Side-chain replacements in a minibinder against a sigma-70 family sigma factor

The starting design was a 65-residue minibinder that laid two helices against a helical surface of a sigma-70 family RNA polymerase sigma factor from Chromatiales. All structures and effects on binding were computed rather than measured, each outcome reflecting how a predicted interface was judged.

Target sequence: MELIKSACRVLTFGHRLERARPRLYRIAYAWTRHPELADDLTQDVLCRALQKRHQLRDMEALDAWLVRILHGCWCDLLRKKYPEAELDEVVDDPANAPDRMHSSRELVQNVRDAVSSLPVGQRTVLTLVDLEGFSYQTVAELLDLPIGTVMSRLCRARRQLKHMLADLAESELGVVDSRDKPRRHLRRVV

Starting binder sequence: MTEIEKKMIETLEKLDILIPQYIKVKDMDDPESKEKKKELSRQVQETLQELFKYGSEYEELKKQE

Backbone model:
């Protein structure tokens, strides 16, 4: 009977993990814009969550708990790629960005491309607050950041996105330099 | 229900063996560890799909009751 009860708890936890997986993948994809990396991060989160399954006491906290794990996995990935860099200031190399995949839903893809071009610190906060609906307080706790840092990164991210999307809208309306690709004007951190 | 629970226990036992092995090698850069990671990743993914399948079947059976 003890073994059966233990199996039922993990069946319920496993089912909740499966239901959370699309959101985890969506966040991972927003951060990486790389399907293979997003799949890897999502699998890493599921593995770590199963290892730590006894630590979760409140199923209502599951999503935030999983996102905290995902952020840890994301930071580990970034340290491997950029071992000497200040991770929050990392900007992805445009040459490694995925090509334009399709023209349908181009506005949605343009927003996602713009988000992925932000420095990591801004990208992380914007994704969690604006795309996934977490509160500032929850994001500050998830990322172990002062709430003022969350707010300032969000402000900068929103300003930069507004600028990028305004430039793209001008190009789509047939402005003289419409051949220029606004997403290739990334600011690099040295 | 009992058959699902039995298969679930077997799946958990597989995961309790596989996951520590996967985590140990997933960040190693040598060619043997990368090949080991690739195989372990595939096994973990397959076993997770089994877990999710049984979890979904369990929840469907609960709704019928």
């Amino acid at each position: 009977m003890e073994l059966i009860k233990s199996a039922c708890r993990v069946l319920t936890f496993g089912h909740r993990l499966e239901r959370a997986r699309p959101r985890l993948y969506r966040i991972a994809y927003a951060w990486t814009r790389h399907p293979e990396l997003a799949d890897d991060l999502t699998q890493d989160v599921l593995c770590r969550a199963l290892q730590k399954r006894h630590q979760l006491r409140d199923m209502e906290a599951l999503d935030a708990w999983l996102v905290r794990i995902l952020h840890g996995c994301w930071c580990d990935l970034l340290r491997k790629k950029y071992p000497e860099a200040e991770l929050d200031e990392v900007v992805d190399d445009p040459a490694n960005a995925p090509d334009r995949m399709h023209s349908s839903r181009e506005l949605v893809q343009n927003v996602r491309d713009a988000v992925s071009s932000l420095p990591v610190g801004q990208r992380t906060v914007l994704t969690l607050v604006d795309l996934e609906g977490f509160s500032y307080q929850t994001v500050a706790e998830l990322l172990d950041l002062p709430i003022g840092t969350v707010m300032s990164r969000l402000c900068r991210a929103r300003r930069q996105l507004k600028h990028m999307l305004a430039d793209l809208a001008e190009s789509e309306l047939g402005v003289v330099d419409s051949r220029d690709k606004p997403r290739r004007h990334l600011r690099r951190v040295v | 229900m009992t058959e699902i629970e039995k298969k679930m226990i077997e799946t958990l036992e597989k995961l309790d063996i596989l996951i520590p092995q996967y985590i140990k090698v997933k960040d190693m850069d040598d060619p043997e560890s990368k090949e080991k990671k690739k195989e372990l990743s595939r096994q973990v993914q397959e076993t997770l799909q089994e877990l999710f399948k049984y979890g979904s079947e369990y929840e469907e059976l609960k709704k019928q009751e």

On the binder's first helix, M8, I9 and L12 covered a nonpolar patch formed by target L3, A7, V10 and L11, while binder I19 and Y22 lay around target C47. Binder D16, K26 and D29 formed salt bridges with target R53, D44 and K80, respectively. The second helix set L48, L51 and F52 against target L46, L50, L17 and E18.

The first candidate, I9V/K26H/D30E, was predicted to bind better and became the running best. Binder K26 had paired with target D44 but also sat near the like charge of target R48. H26 instead made a backbone hydrogen bond with target K80, and binder I23 and D27 now engaged target R48. V9 kept little of the isoleucine's contact, and position 30 had no lasting partner. Relief of repulsion may have contributed, although no replacement was tested alone.

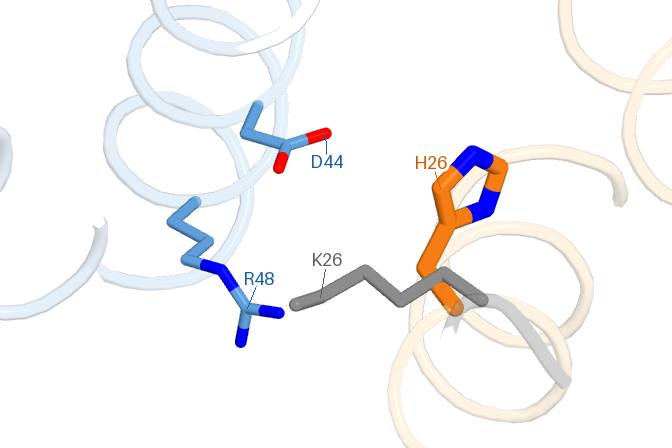
Binder replacement K26H near target D44 and R48, with the old side chain in gray, the new one in orange and target residues in blue. Here and below, any dashes link polar atoms that lie close in one sampled model; the text counts only contacts that most of the models share.

With M8K/H26F/D27G, predicted affinity fell sharply, and the binder could not be placed reliably. The replacements put a charge where M8 had met target L11, changed the residue bonded to target K80, and removed the salt bridge to target R48. Any of these could have been responsible.

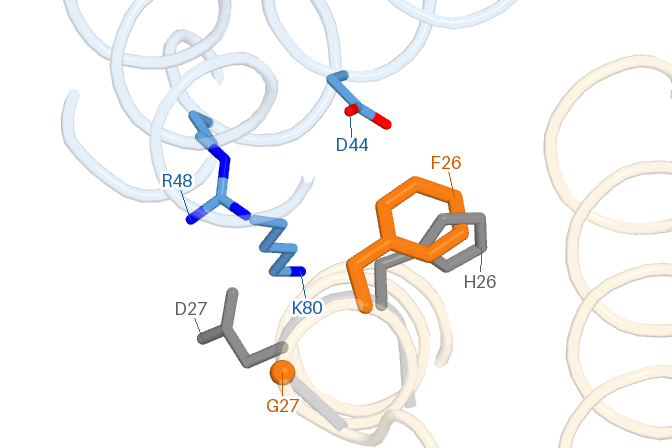
H26F and D27G, overlaid on the earlier design's pose, with target D44, R48 and K80.

L15V/S41D/L51Y underperformed the running best in silico. Contacts at binder positions 15 and 41 were unchanged, whereas Y51 reached further than leucine and hydrogen-bonded to the backbone of target V10 and G14. Binder L48 and S56 meanwhile lost target L46 and E18, suggesting that the larger ring gained its bonds at the expense of neighbouring contacts.

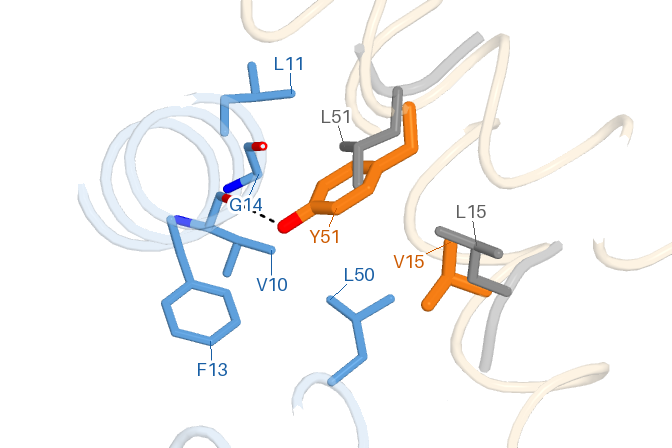
L51Y and L15V with target V10, L11, F13, G14 and L50.

The predicted effect of E5R/F52S was strongly negative, and no dependable binding arrangement emerged. Binder E5 had touched target I4, and F52 had covered target G14, E18 and L46. Serine could hardly fill the space that an aromatic ring occupied over a glycine, though the charge reversal may also have mattered.

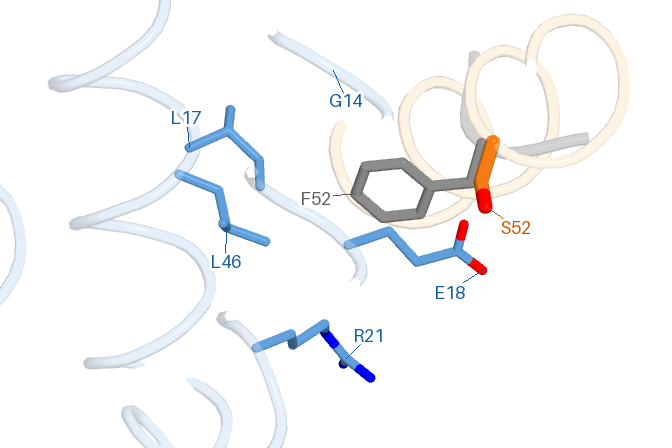
F52S, superimposed on the earlier design's pose, with target G14, L17, E18, R21 and L46.

L12A/I19V raised predicted affinity and was carried forward into the running best. Binder A12 retained the leucine's contacts with target A7 and V10, while V19 kept target C47 and L50 and added Q51. Binder V9 also gained target L3 and I4, although some contacts with target L11 and Q43 lapsed. The smaller side chains may together have let the first helix settle more closely.

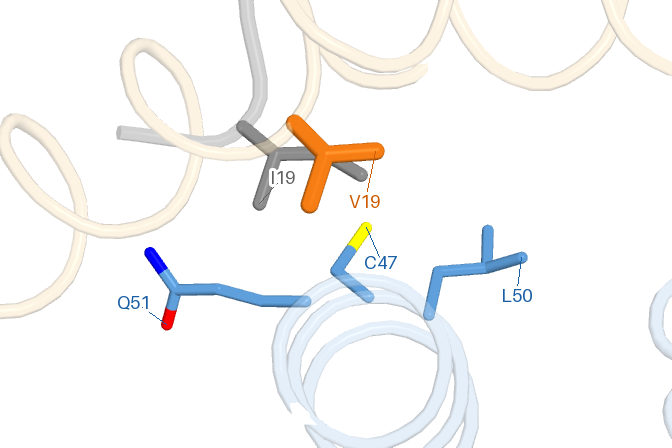
I19V beside target C47, L50 and Q51.

V19I/V44I/G55A was predicted to bind far worse. Both isoleucines maintained contact with target C47, though position 19 lost target Q51. Binder G55 had only grazed target L11, whereas alanine rested against it, and binder M8 and Y58 lost target A7 and C8. Added bulk may have pushed binder and target apart.

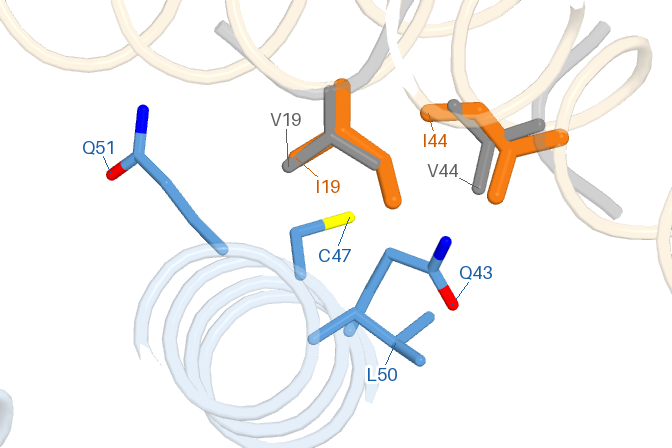
V19I and V44I with target Q43, C47, L50 and Q51.

V19I/V44I alone was predicted to be tolerated, without improving on the running best. The isoleucines made the same contacts as in the preceding candidate, and the comparison singled out G55A as the damaging addition in that background. Apparently there was too little room opposite target L11 for even a methyl group.

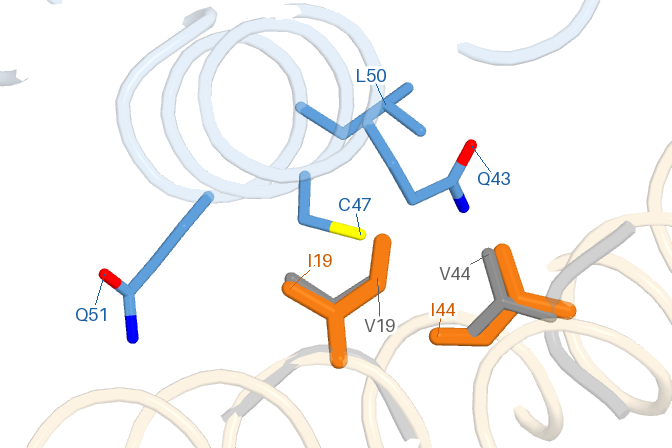
V19I and V44I facing target Q43, C47, L50 and Q51.

Predicted affinity held about level with H26K/K53D, which was not retained. In the running best, binder H26 now hydrogen-bonded to target D44, and lysine exchanged this for a salt bridge of seemingly similar value. Neither residue at binder position 53 engaged the target consistently.

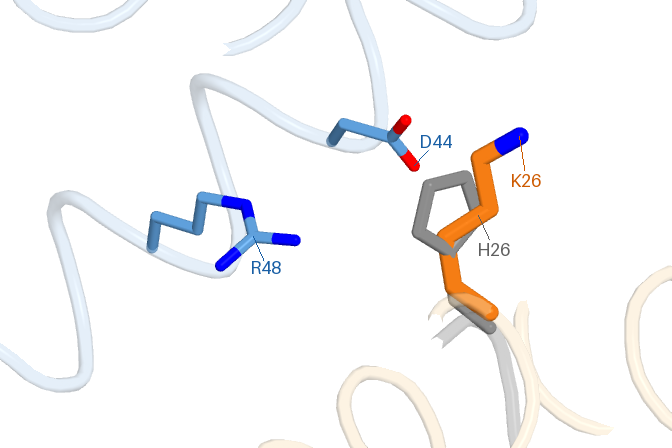
H26K with target D44 and R48.

For H26K/S41G, the predicted effect was neutral. K26 stayed against target D44 but approached the positive charge of target R48, which lost its salt bridge to binder D27. Glycine gave up the serine's hydrogen bond to target Q43. These polar links therefore appeared dispensable here.

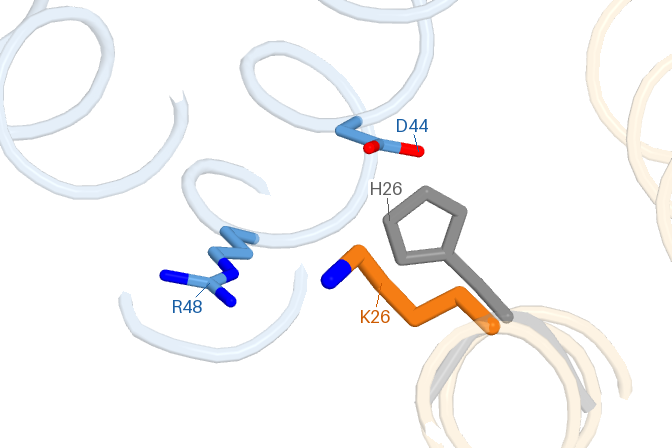
H26K beside target D44 and R48.

M1A/I23K/L51M was predicted to be severely damaging. Binder I23 had spanned target C47, R48 and Q51, but lysine reached only Q51. Alanine lost the first residue's contact with target I4, while M51 kept target V10 and L11. Trading a nonpolar side chain for a charged one at position 23 seemed the likeliest cause, though it was not isolated.

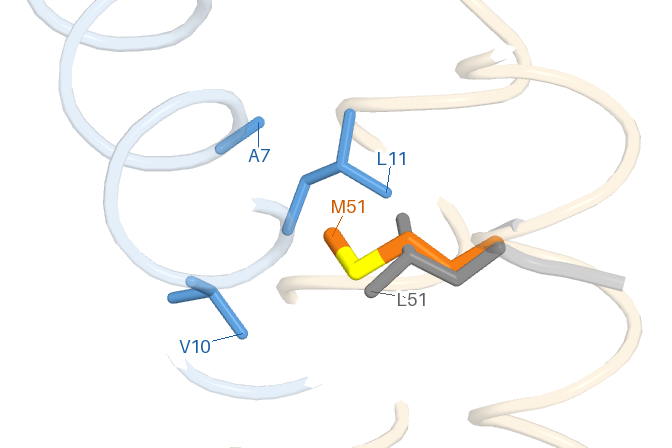
L51M with target A7, V10 and L11.

H26K/S41G/S56D performed about as well as the running best in silico. Binder positions 26 and 41 behaved as in H26K/S41G, and neither serine nor aspartate at position 56 had a regular partner, which probably explained why the added charge mattered little.

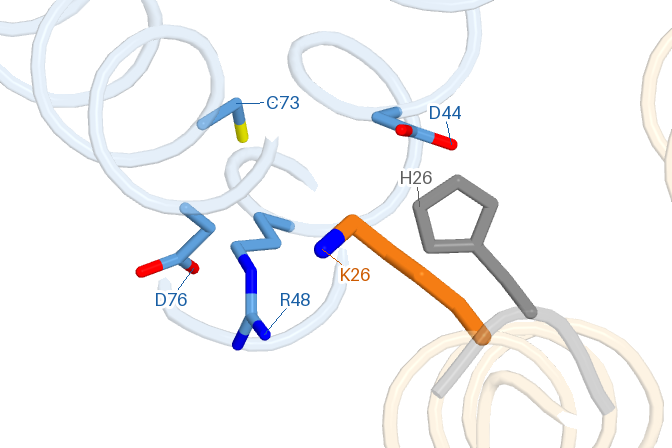
H26K with target D44, R48, C73 and D76.

V9I/P20S/Y22N left predicted affinity essentially unchanged. Binder positions 9 and 20 kept their contacts, while asparagine retained target C47 but gave up the tyrosine's contacts with Q43 and D44. A new hydrogen bond from binder H26 to target D40 may have offset the loss.

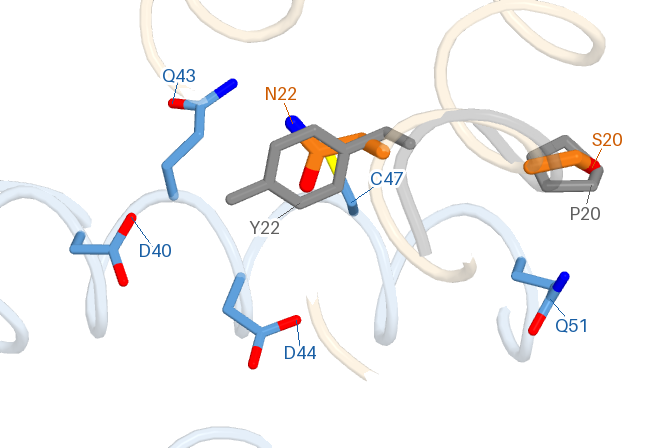
Y22N and P20S with target D40, Q43, D44, C47 and Q51.

P20D/H26K was predicted to bind about as well as the running best. Aspartate hydrogen-bonded to target Q51, which proline had only brushed. K26 again lay near target R48, and binder D27 switched its salt bridge from that arginine to target K80. The polar gains and losses apparently balanced.

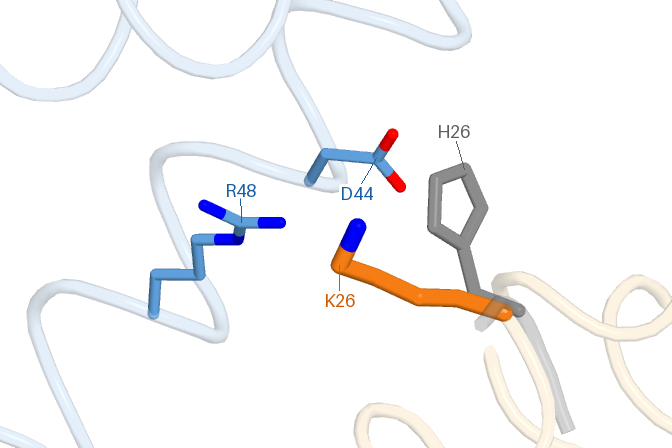
H26K near target D44 and R48.

With I23K/L51R/E59Q, predicted affinity dropped steeply, leaving the binder's placement uncertain. Positive charges replaced both binder I23, beside target R48, and binder L51, which had covered target V10 and L11. Burying charge at these sites was probably costlier than changing E59, which had scarcely reached target L11.

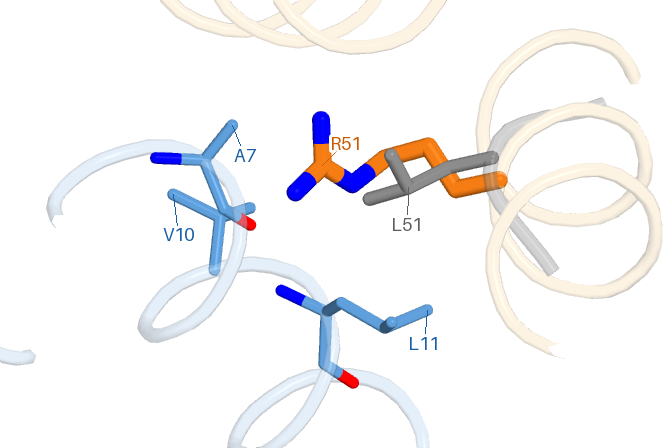
L51R, overlaid on the earlier design's pose, with target A7, V10 and L11.

E13F/V19H/D27N greatly underperformed in silico and gave no reliable complex. Histidine may have been too bulky and polar for the valine's site among target C47, L50 and Q51. Asparagine removed the charge that paired with target R48, although other candidates had lost that bridge without a predicted penalty. Binder E13 had only skimmed target L3, but an effect of phenylalanine could not be excluded.

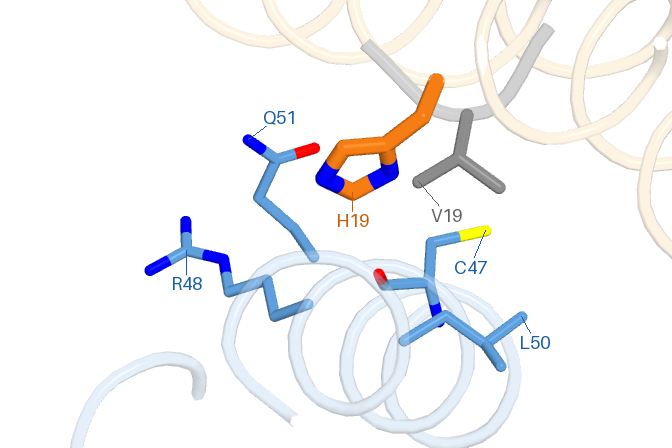
V19H with target C47, R48, L50 and Q51.

The best design overall carried I9V/L12A/I19V/K26H/D30E. It was predicted to bind far better than the starting design, with a confidently modelled interface.

Final binder sequence: MTEIEKKMVETAEKLDILVPQYIKVHDMDEPESKEKKKELSRQVQETLQELFKYGSEYEELKKQE

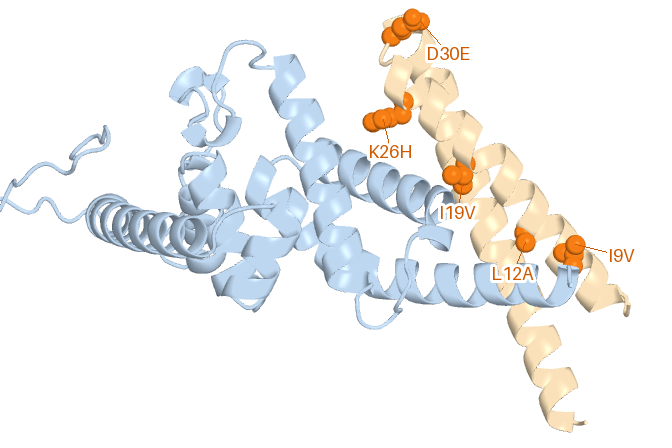
The whole final complex, with the target in pale blue, the binder in pale orange and the side chains that differ from the start as orange spheres.

The predictions favored a closely fitting, largely nonpolar interface. On the binder's first helix, this meant M8, valine or isoleucine at 9 and a small residue at 12 against the target patch from L3 to V10, with valine or isoleucine at 19 and isoleucine at 23 around target C47. On the second, it meant leucine at 51 against target V10 and L11, an aromatic F52 over target G14, and glycine at 55. Binder D16, D27 and D29 complemented target R53, R48 and K80, while position 26 accepted either histidine or lysine beside target D44, and positions 20, 22 and 41 also tolerated change. Although the evidence came from combined replacements, the predictions argued against positive charge at binder positions 8, 23 and 51, rings at 19 or 51, a small polar residue at 52, and added bulk at 55.